# A nanobody against a Streptomyces STAS domain

The binder covers a patch formed by a strand near the target's N-terminus and a neighbouring helix with exposed acidic side chains. The target is a STAS domain-containing protein from an unclassified Streptomyces, and the binder is a nanobody. Every structure here is modelled, and every verdict on binding is a prediction drawn from the models rather than a measurement.

Target sequence: MTVRTMFSRVPGTRRLLCRGELDTDTVPALAELAEEARTDETGPLVLDMREVTFADSSAVNLLVGLRRDGPVVLIGPLSPSTRRVLEITGVLHFLEVVHADRATGGLAGGR

Starting nanobody: QVQLVESGGGLVQAGGSLRLSCGASGTGVRIYSAGWYRQASGKQRELVASISGSGSTNYADSVKGRFTISRDNAKNTVYLQMNSLKPEDTAVYYCKAGLRRGYIYEEYWGQGTQVTVSS

Here is the predicted structure of the unmutated complex.
């Protein structure tokens, strides 16, 4: 089974894992998952973007809207193409991007 | 678990019709968006028709007016009605669907179904 794009919510958190492409076909699904996470849980919304390979203007609009509604943290490193889109649009200045520590295995409490 | 099942392909004379189906199965699974793609021998796979979660549709110029994509949410199924078929429509047709279940959204591809249009 081959999966190009996948979004998943980490149960009990506001963390979403994102893989693949964020475009007009997929962004509505991600938006829905993000809104449900904000309804069910508290704290900043965390989007793990390390496996995102493409993002277009619909992704930018989603991120701006999510940030307008509350705190958002992106987990990087972002792909070069994703970073470029956020830089060109000026949106990167309004978003917090943190990098998972590769040596410790990430934000889930690596040692 | 979650499956996409394609059906409806076959051999048909030029001018004829076929209806392709792509069904999603699994407890609580919902089709969010879907599309039909085709790949003729020696060519790249191309989008034929798509339908978004909101129901908006898009078609390749080569099939506008002849093909109709639709869906039945109660049956978790997407259809491609193909009318006025031409030999150049001969290809393997693939369903691609964005499926949602609970906390997860995933894109899946079907295995493909052959459509052959004889002159």
């Amino acid at each position: 089974m081959t999966v190009r794009t996948m979004f998943s919510r980490v149960p009990g958190t506001r963390r979403l894992l994102c893989r693949g492409e964020l475009d007009t076909d997929t962004v509505p699904a991600l938006a829905e998952l993000a809104e449900e996470a904000r309804t069910d849980e508290t704290g900043p919304l965390v989007l793990d973007m390390r496996e995102v390979t493409f993002a277009d203007s619909s992704a930018v609009n989603l991120l701006v809207g999510l940030r307008r509604d509350g705190p958002v943290v992106l987990i990087g490193p972002l792909s070069p193409s994703t970073r470029r889109v956020l830089e060109i649009t000026g949106v990167l200045h309004f978003l917090e991007v943190v990098h998972a520590d590769r040596a410790t295995g990430g934000l889930a409490g690596g040692r | 678990q979650v499956q996409l099942v394609e059906s409806g392909g076959g051999l048909v004379q030029a001018g004829g019709s076929l209806r392709l189906s792509c069904g999603a199965s699994g407890t609580g699974v919902r089709i969010y968006s879907a599309g039909w793609y085709r790949q003729a021998s020696g060519k790249q796979r191309e989008l034929v028709a798509s339908i978004s979660g909101s129901g908006s549709t898009n078609y390749a110029d080569s099939v506008k007016g002849r093909f109709t994509i639709s869906r039945d949410n109660a049956k978790n199924t997407v259809y491609l009605q193909m009318n006025s078929l031409k030999p150049e429509d001969t290809a393997v047709y693939y369903c691609k669907a964005g499926l949602r279940r609970g906390y997860i959204y995933e894109e899946y591809w079907g295995q493909g179904t052959q459509v052959t249009v004889s002159s």

Numbering runs sequentially along each chain, with no antibody scheme. At the start, the binder's CDR3 residues Y103, Y105 and E107 form backbone hydrogen bonds with the target's R9, F7 and T5, respectively. On the target's helix, E32 forms salt bridges with the binder's R30 and R100, and E36 with R100. All replacements are in the binder, and each trial is built on and compared with the best design so far.

1. What would you expect Y103G and Y105I to do to binding strength? They are predicted to weaken it greatly. The first tyrosine lies against the target's R9 and P11, the second against its F7, T26 and A29. Without them the binder finds no reliable placement, perhaps because glycine and isoleucine cannot replace those broad ring surfaces.

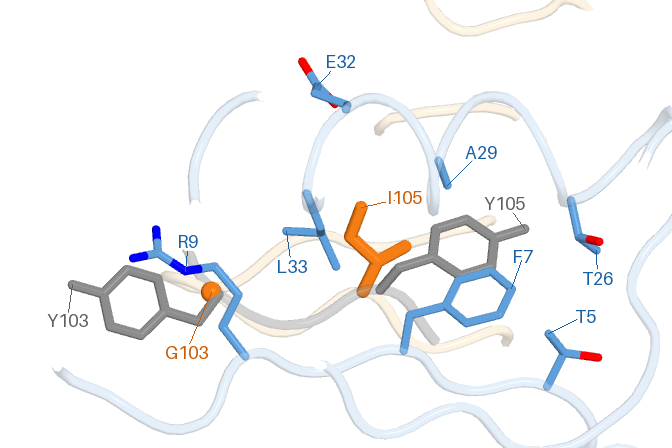
Y105I and Y103G near the target's F7, R9 and A29, with old side chains gray, new ones orange and target residues blue. Throughout, dashed lines are the polar contacts of just the one model drawn; a bond that most other predictions lack is treated as absent in the text.

2. How do Y105R and Y108N affect the favourability of binding? It falls steeply in the prediction. A flexible cation replaces the ring beside the target's F7, and a small amide replaces the ring against its M1. The modelled position becomes uncertain, so neither replacement can be judged separately.

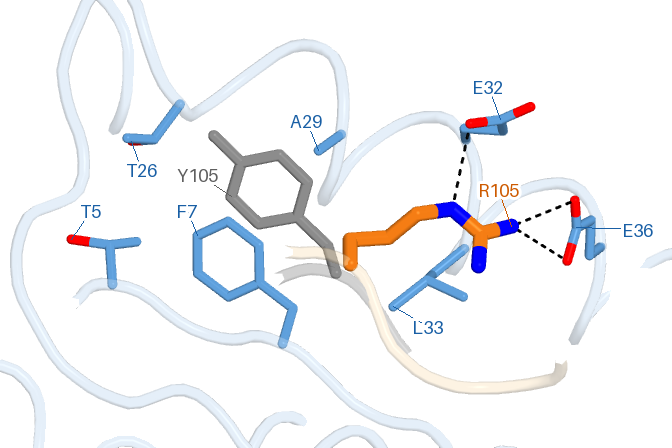
Y105R with the target's F7, T26, A29 and E32.

3. Would R100Y and Y103L hurt how the binder sticks? Yes, they are predicted to hurt badly. Tyrosine lacks the charge that pairs R100 with the target's E32 and E36, and leucine removes the ring beside its R9 and P11. Losing the salt bridges is a plausible cause, but no dependable complex emerges to check.

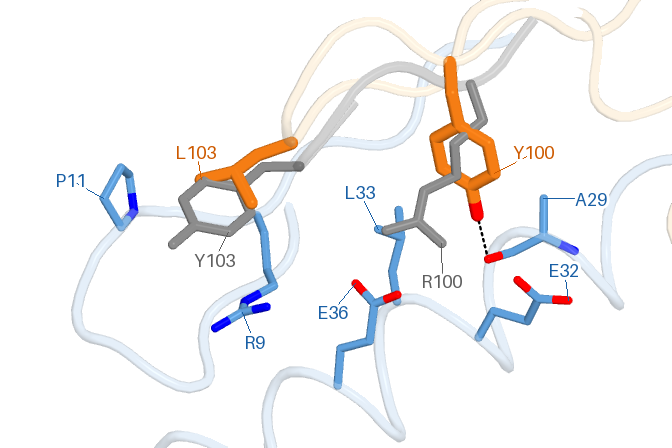
Y103L and R100Y with the target's R9, P11, E32 and E36.

4. True or false: Y105R and E107I make a weaker binder. True, a much weaker one by prediction. Both original residues pair with the target's backbone, at F7 and T5. Arginine and isoleucine could in principle keep those bonds, but the model cannot place this variant with confidence.

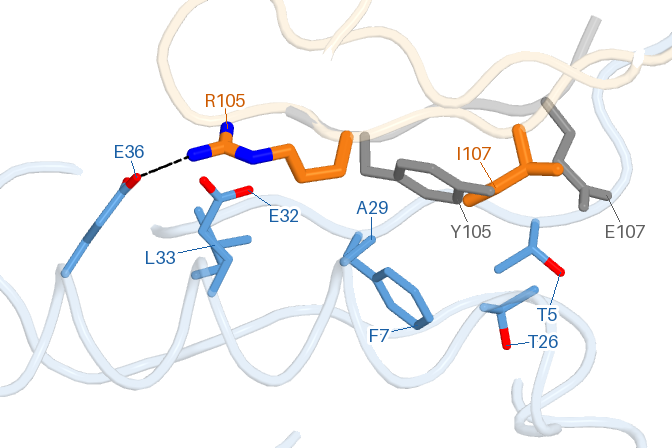
Y105R and E107I with the target's T5, F7 and T26.

5. What, if anything, should Y103N and I104T do to binding? They are predicted to strengthen it, and both are carried forward. N103 keeps the backbone bond and contact with the target's R9 while letting go of P11, and T104, like the isoleucine, only grazes the strand. The binder's E106 gains a salt bridge to the target's R4 and E107 bonds to R4's backbone, though Y105 leaves the target's T26. The smaller side chains may let CDR3 settle better.

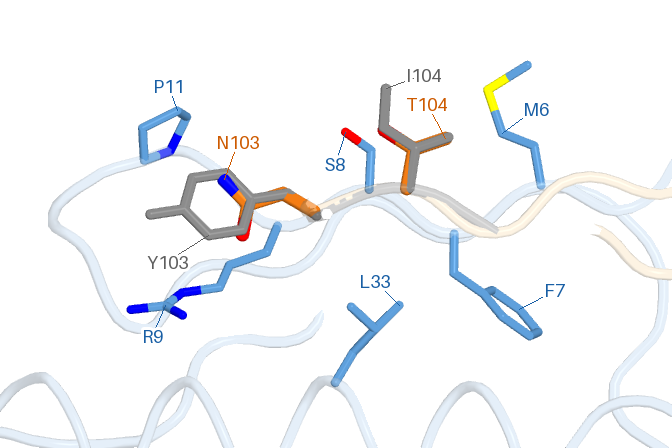
Y103N and I104T with the target's F7, S8, R9 and P11.

6. Does binding become more or less favourable with G102T and Y105A? Less, the model predicts. A105 still bonds to and touches the target's F7 but no longer reaches A29, suggesting that the ring helps span strand and helix. Position 102 loses its faint touch on the target's L33, and the binder's E106 rests less closely against the target's R4.

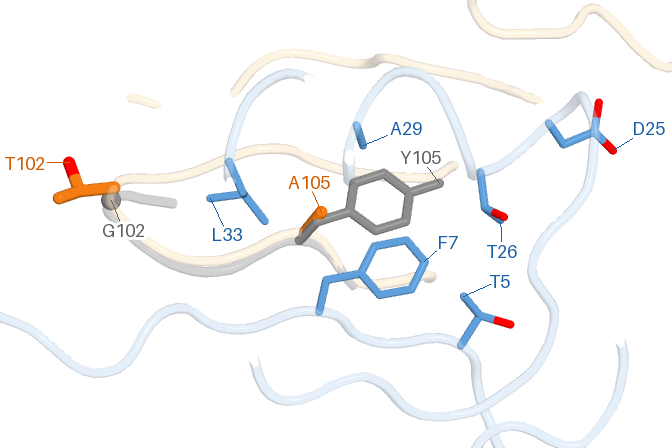
Y105A and G102T with the target's F7, A29 and L33.

7. Would Y105R and Y108L harm the binder's hold? Yes, severely, according to the prediction. R105 forms salt bridges with the target's E32 and E36, and L108 meets its M1, but the whole binder shifts. The binder's R100 leaves the target's L33, while its E107 loses the bond to R4 and nears the like-charged D25. New salt bridges apparently need not compensate for a disturbed fit.

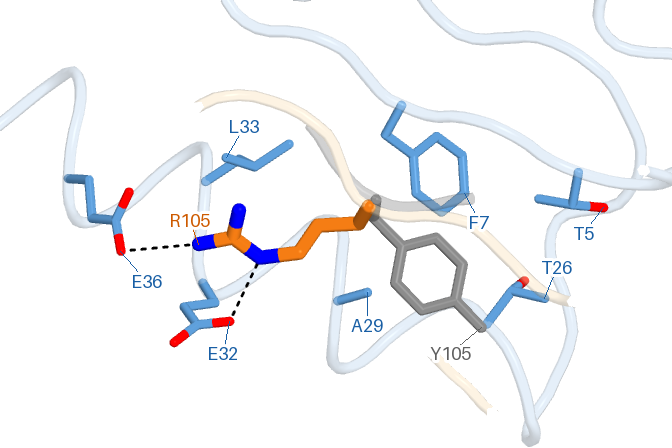
Y105R with the target's F7, L33, E32 and E36.

8. True or false: R30P, R100K, N103S and Y108F together weaken binding. True, as modelled. K100 keeps the salt bridges to the target's E32 and E36, S103 keeps the backbone bond to its R9, and F108 still skims its R4. P30 gives up only a faint contact with E32, and the binder's Y32 and Y105 even gain contacts. These changes do not explain the decline.

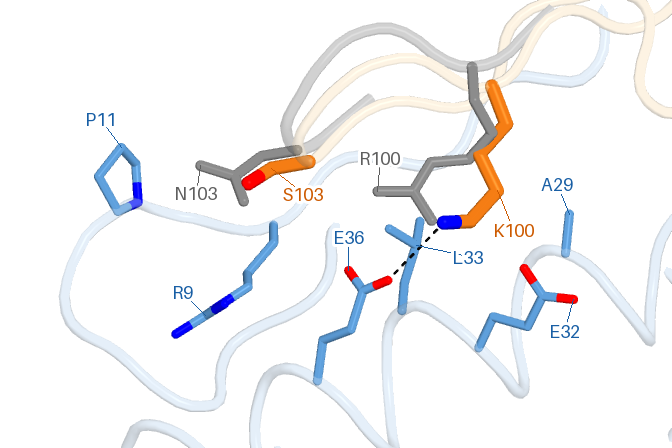
R100K and N103S with the target's R9, E32 and E36.

9. What do you expect from Y105L and Y108D? The prediction is far weaker binding. Leucine offers less reach than the ring lying against the target's F7 and A29, and aspartate puts a charge where tyrosine brushes its R4. With no trustworthy arrangement of the chains, the cause stays open.

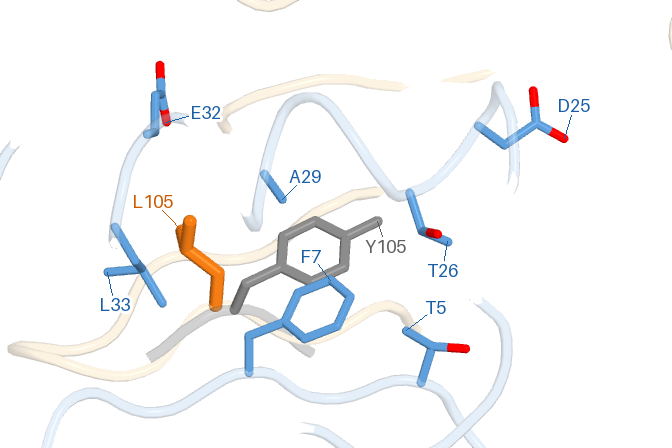
Y105L with the target's F7, T26 and A29.

10. Which way do N103Y and E107I move the favourability of binding? Down, by prediction. Y103 regains the target's P11 and I107 touches its T5 and T26, but the target's R4 loses its backbone bond to position 107 and its close fit with E106. Added nonpolar contact alone does not seem to be enough.

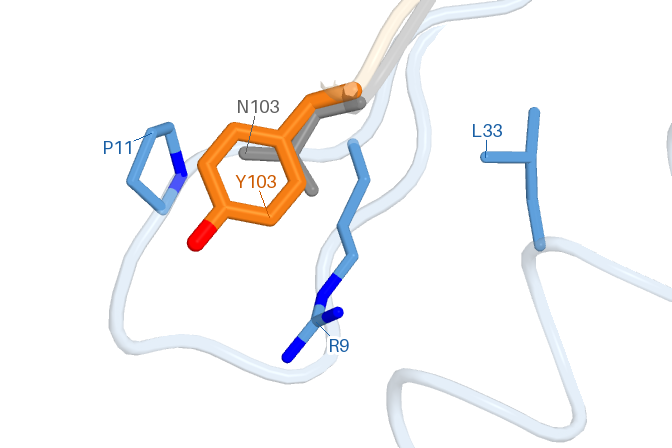
N103Y with the target's R9 and P11.

11. Would Y32G and E107V hurt binding? No, they are predicted to help, and both are carried forward. G32 abandons the target's P28, A29 and E32, while V107 keeps the backbone bond and contact with its T5 but drops the bond to R4. The binder's S33 now bonds to the backbone of the target's D25, and T104 meets its M6. Valine favours extended backbones and may suit this stretch, though neither replacement is tested alone.

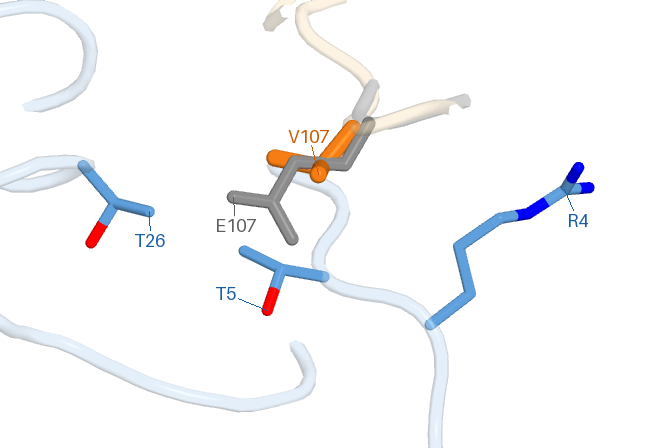
E107V with the target's R4, T5 and T26.

12. True or false: R100T, N103R, T104I and V107L give a weaker binder. True, and the predicted loss is large. T100 cannot form salt bridges with the target's E32 and E36, R103 brings positive charge toward its R9, and positions 104 and 107 grow bulkier beside its M6 and T5. Any of these might contribute, since the binder settles nowhere convincingly.

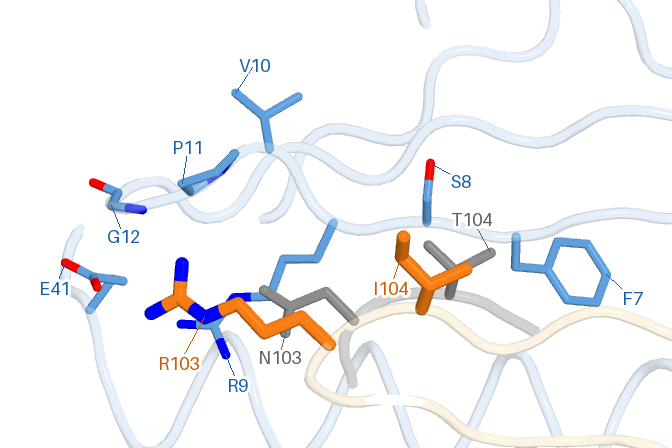
N103R and T104I with the target's F7, S8, R9 and P11.

13. What would S33T, Y105H, V107N and Y108F do to binding strength? They are expected to reduce it sharply. H105 keeps the tyrosine's contacts with the target's F7 and A29, and F108 leans on its R4. However, T33 loses the bond to the target's D25, and N107 holds T5 through the backbone alone. These losses may matter, but hardly account for so large a drop.

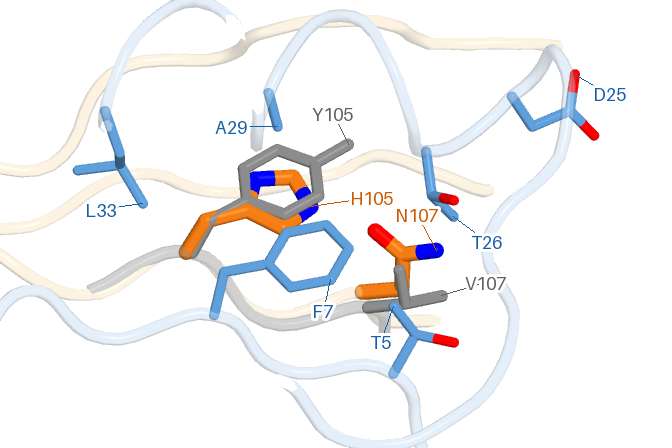
Y105H and V107N with the target's T5, F7 and A29.

14. How does the favourability of binding respond to S33V and E106D? It drops a long way in the model. V33 touches the target's D25 but has no hydroxyl to bond with it. D106 still meets the target's M6 yet loses R4, salt bridge included. Aspartate is one carbon shorter than glutamate and probably falls short, though the two replacements share the result.

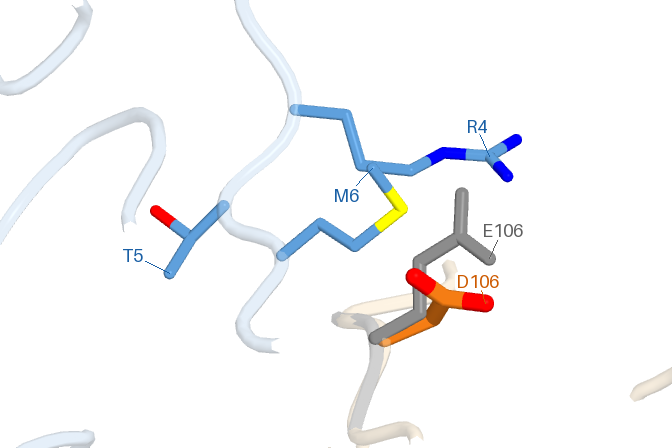
E106D with the target's R4, T5 and M6.

15. Would R100N, N103R, T104I and Y105L damage binding? Yes, heavily, the model suggests. They remove the charge facing the target's E32 and E36, add a like charge near its R9, enlarge the residue beside its S8 and take the ring from its F7 and A29. No credible complex results, so the blame cannot be divided.

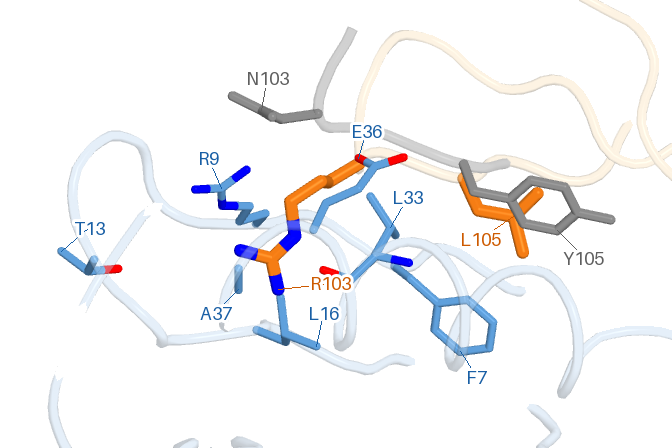
Y105L and N103R, laid onto the earlier design's pose, with the target's F7, R9 and L33.

16. True or false: G28N, G32Y, S54D and G98L weaken the binder. False, it is predicted to bind more strongly, and all four are kept. The restored Y32 covers the target's P28 and A29, L98 brushes its D25, T26 and A29, and N28 and D54 make no lasting contact. The binder's T104 gains a hydrogen bond to the target's S8, and Y105 bonds to its E32 and touches L33. Better coverage of the helix may outweigh the binder's S33 leaving D25 and its R100 leaving L33.

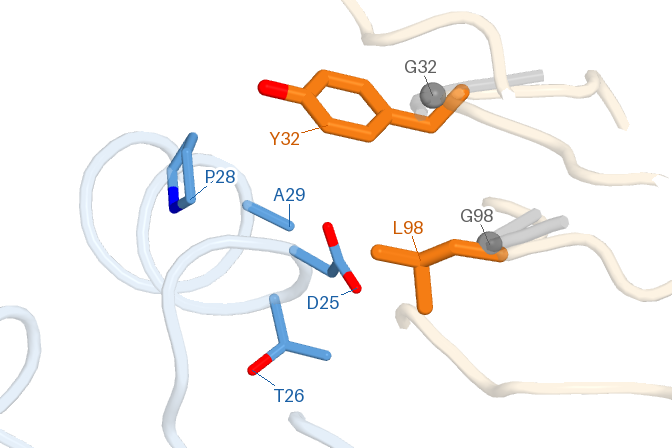
G32Y and G98L with the target's D25, T26, P28 and A29.

Trial 16 gives the best design overall, with a confidently modelled interface and far better predicted binding than the start. It differs from the start by G28N, S54D, G98L, Y103N, I104T and E107V.

Final nanobody: QVQLVESGGGLVQAGGSLRLSCGASGTNVRIYSAGWYRQASGKQRELVASISGDGSTNYADSVKGRFTISRDNAKNTVYLQMNSLKPEDTAVYYCKALLRRGNTYEVYWGQGTQVTVSS

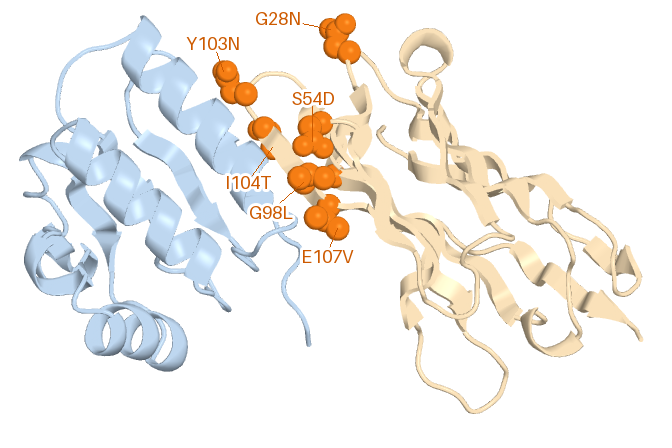
The final complex, with the target pale blue, the binder pale orange and side chains that differ from the start as orange spheres.

Because every trial combines replacements, advice on single positions is inference. The predictions favour a CDR3 whose residues 103, 105 and 107 pair with the backbone of the target's R9, F7 and T5. Along that stretch they favour compact polar residues at 103 and 104, a glutamate at 106 long enough to reach the target's R4, and valine at 107. Tyrosine at 105 spans strand and helix, and every variant replacing it is predicted to do worse.

On the helix, the predictions favour positive charge facing the target's E32 and E36, supplied by the binder's R100 and, for E32, R30. The binder's Y32 covers the target's P28 and A29 in the best design, although an earlier improvement comes without it. The models argue against neutralising position 100, shortening 106, placing arginine at 103 or 105, and adding contacts at the expense of the overall fit.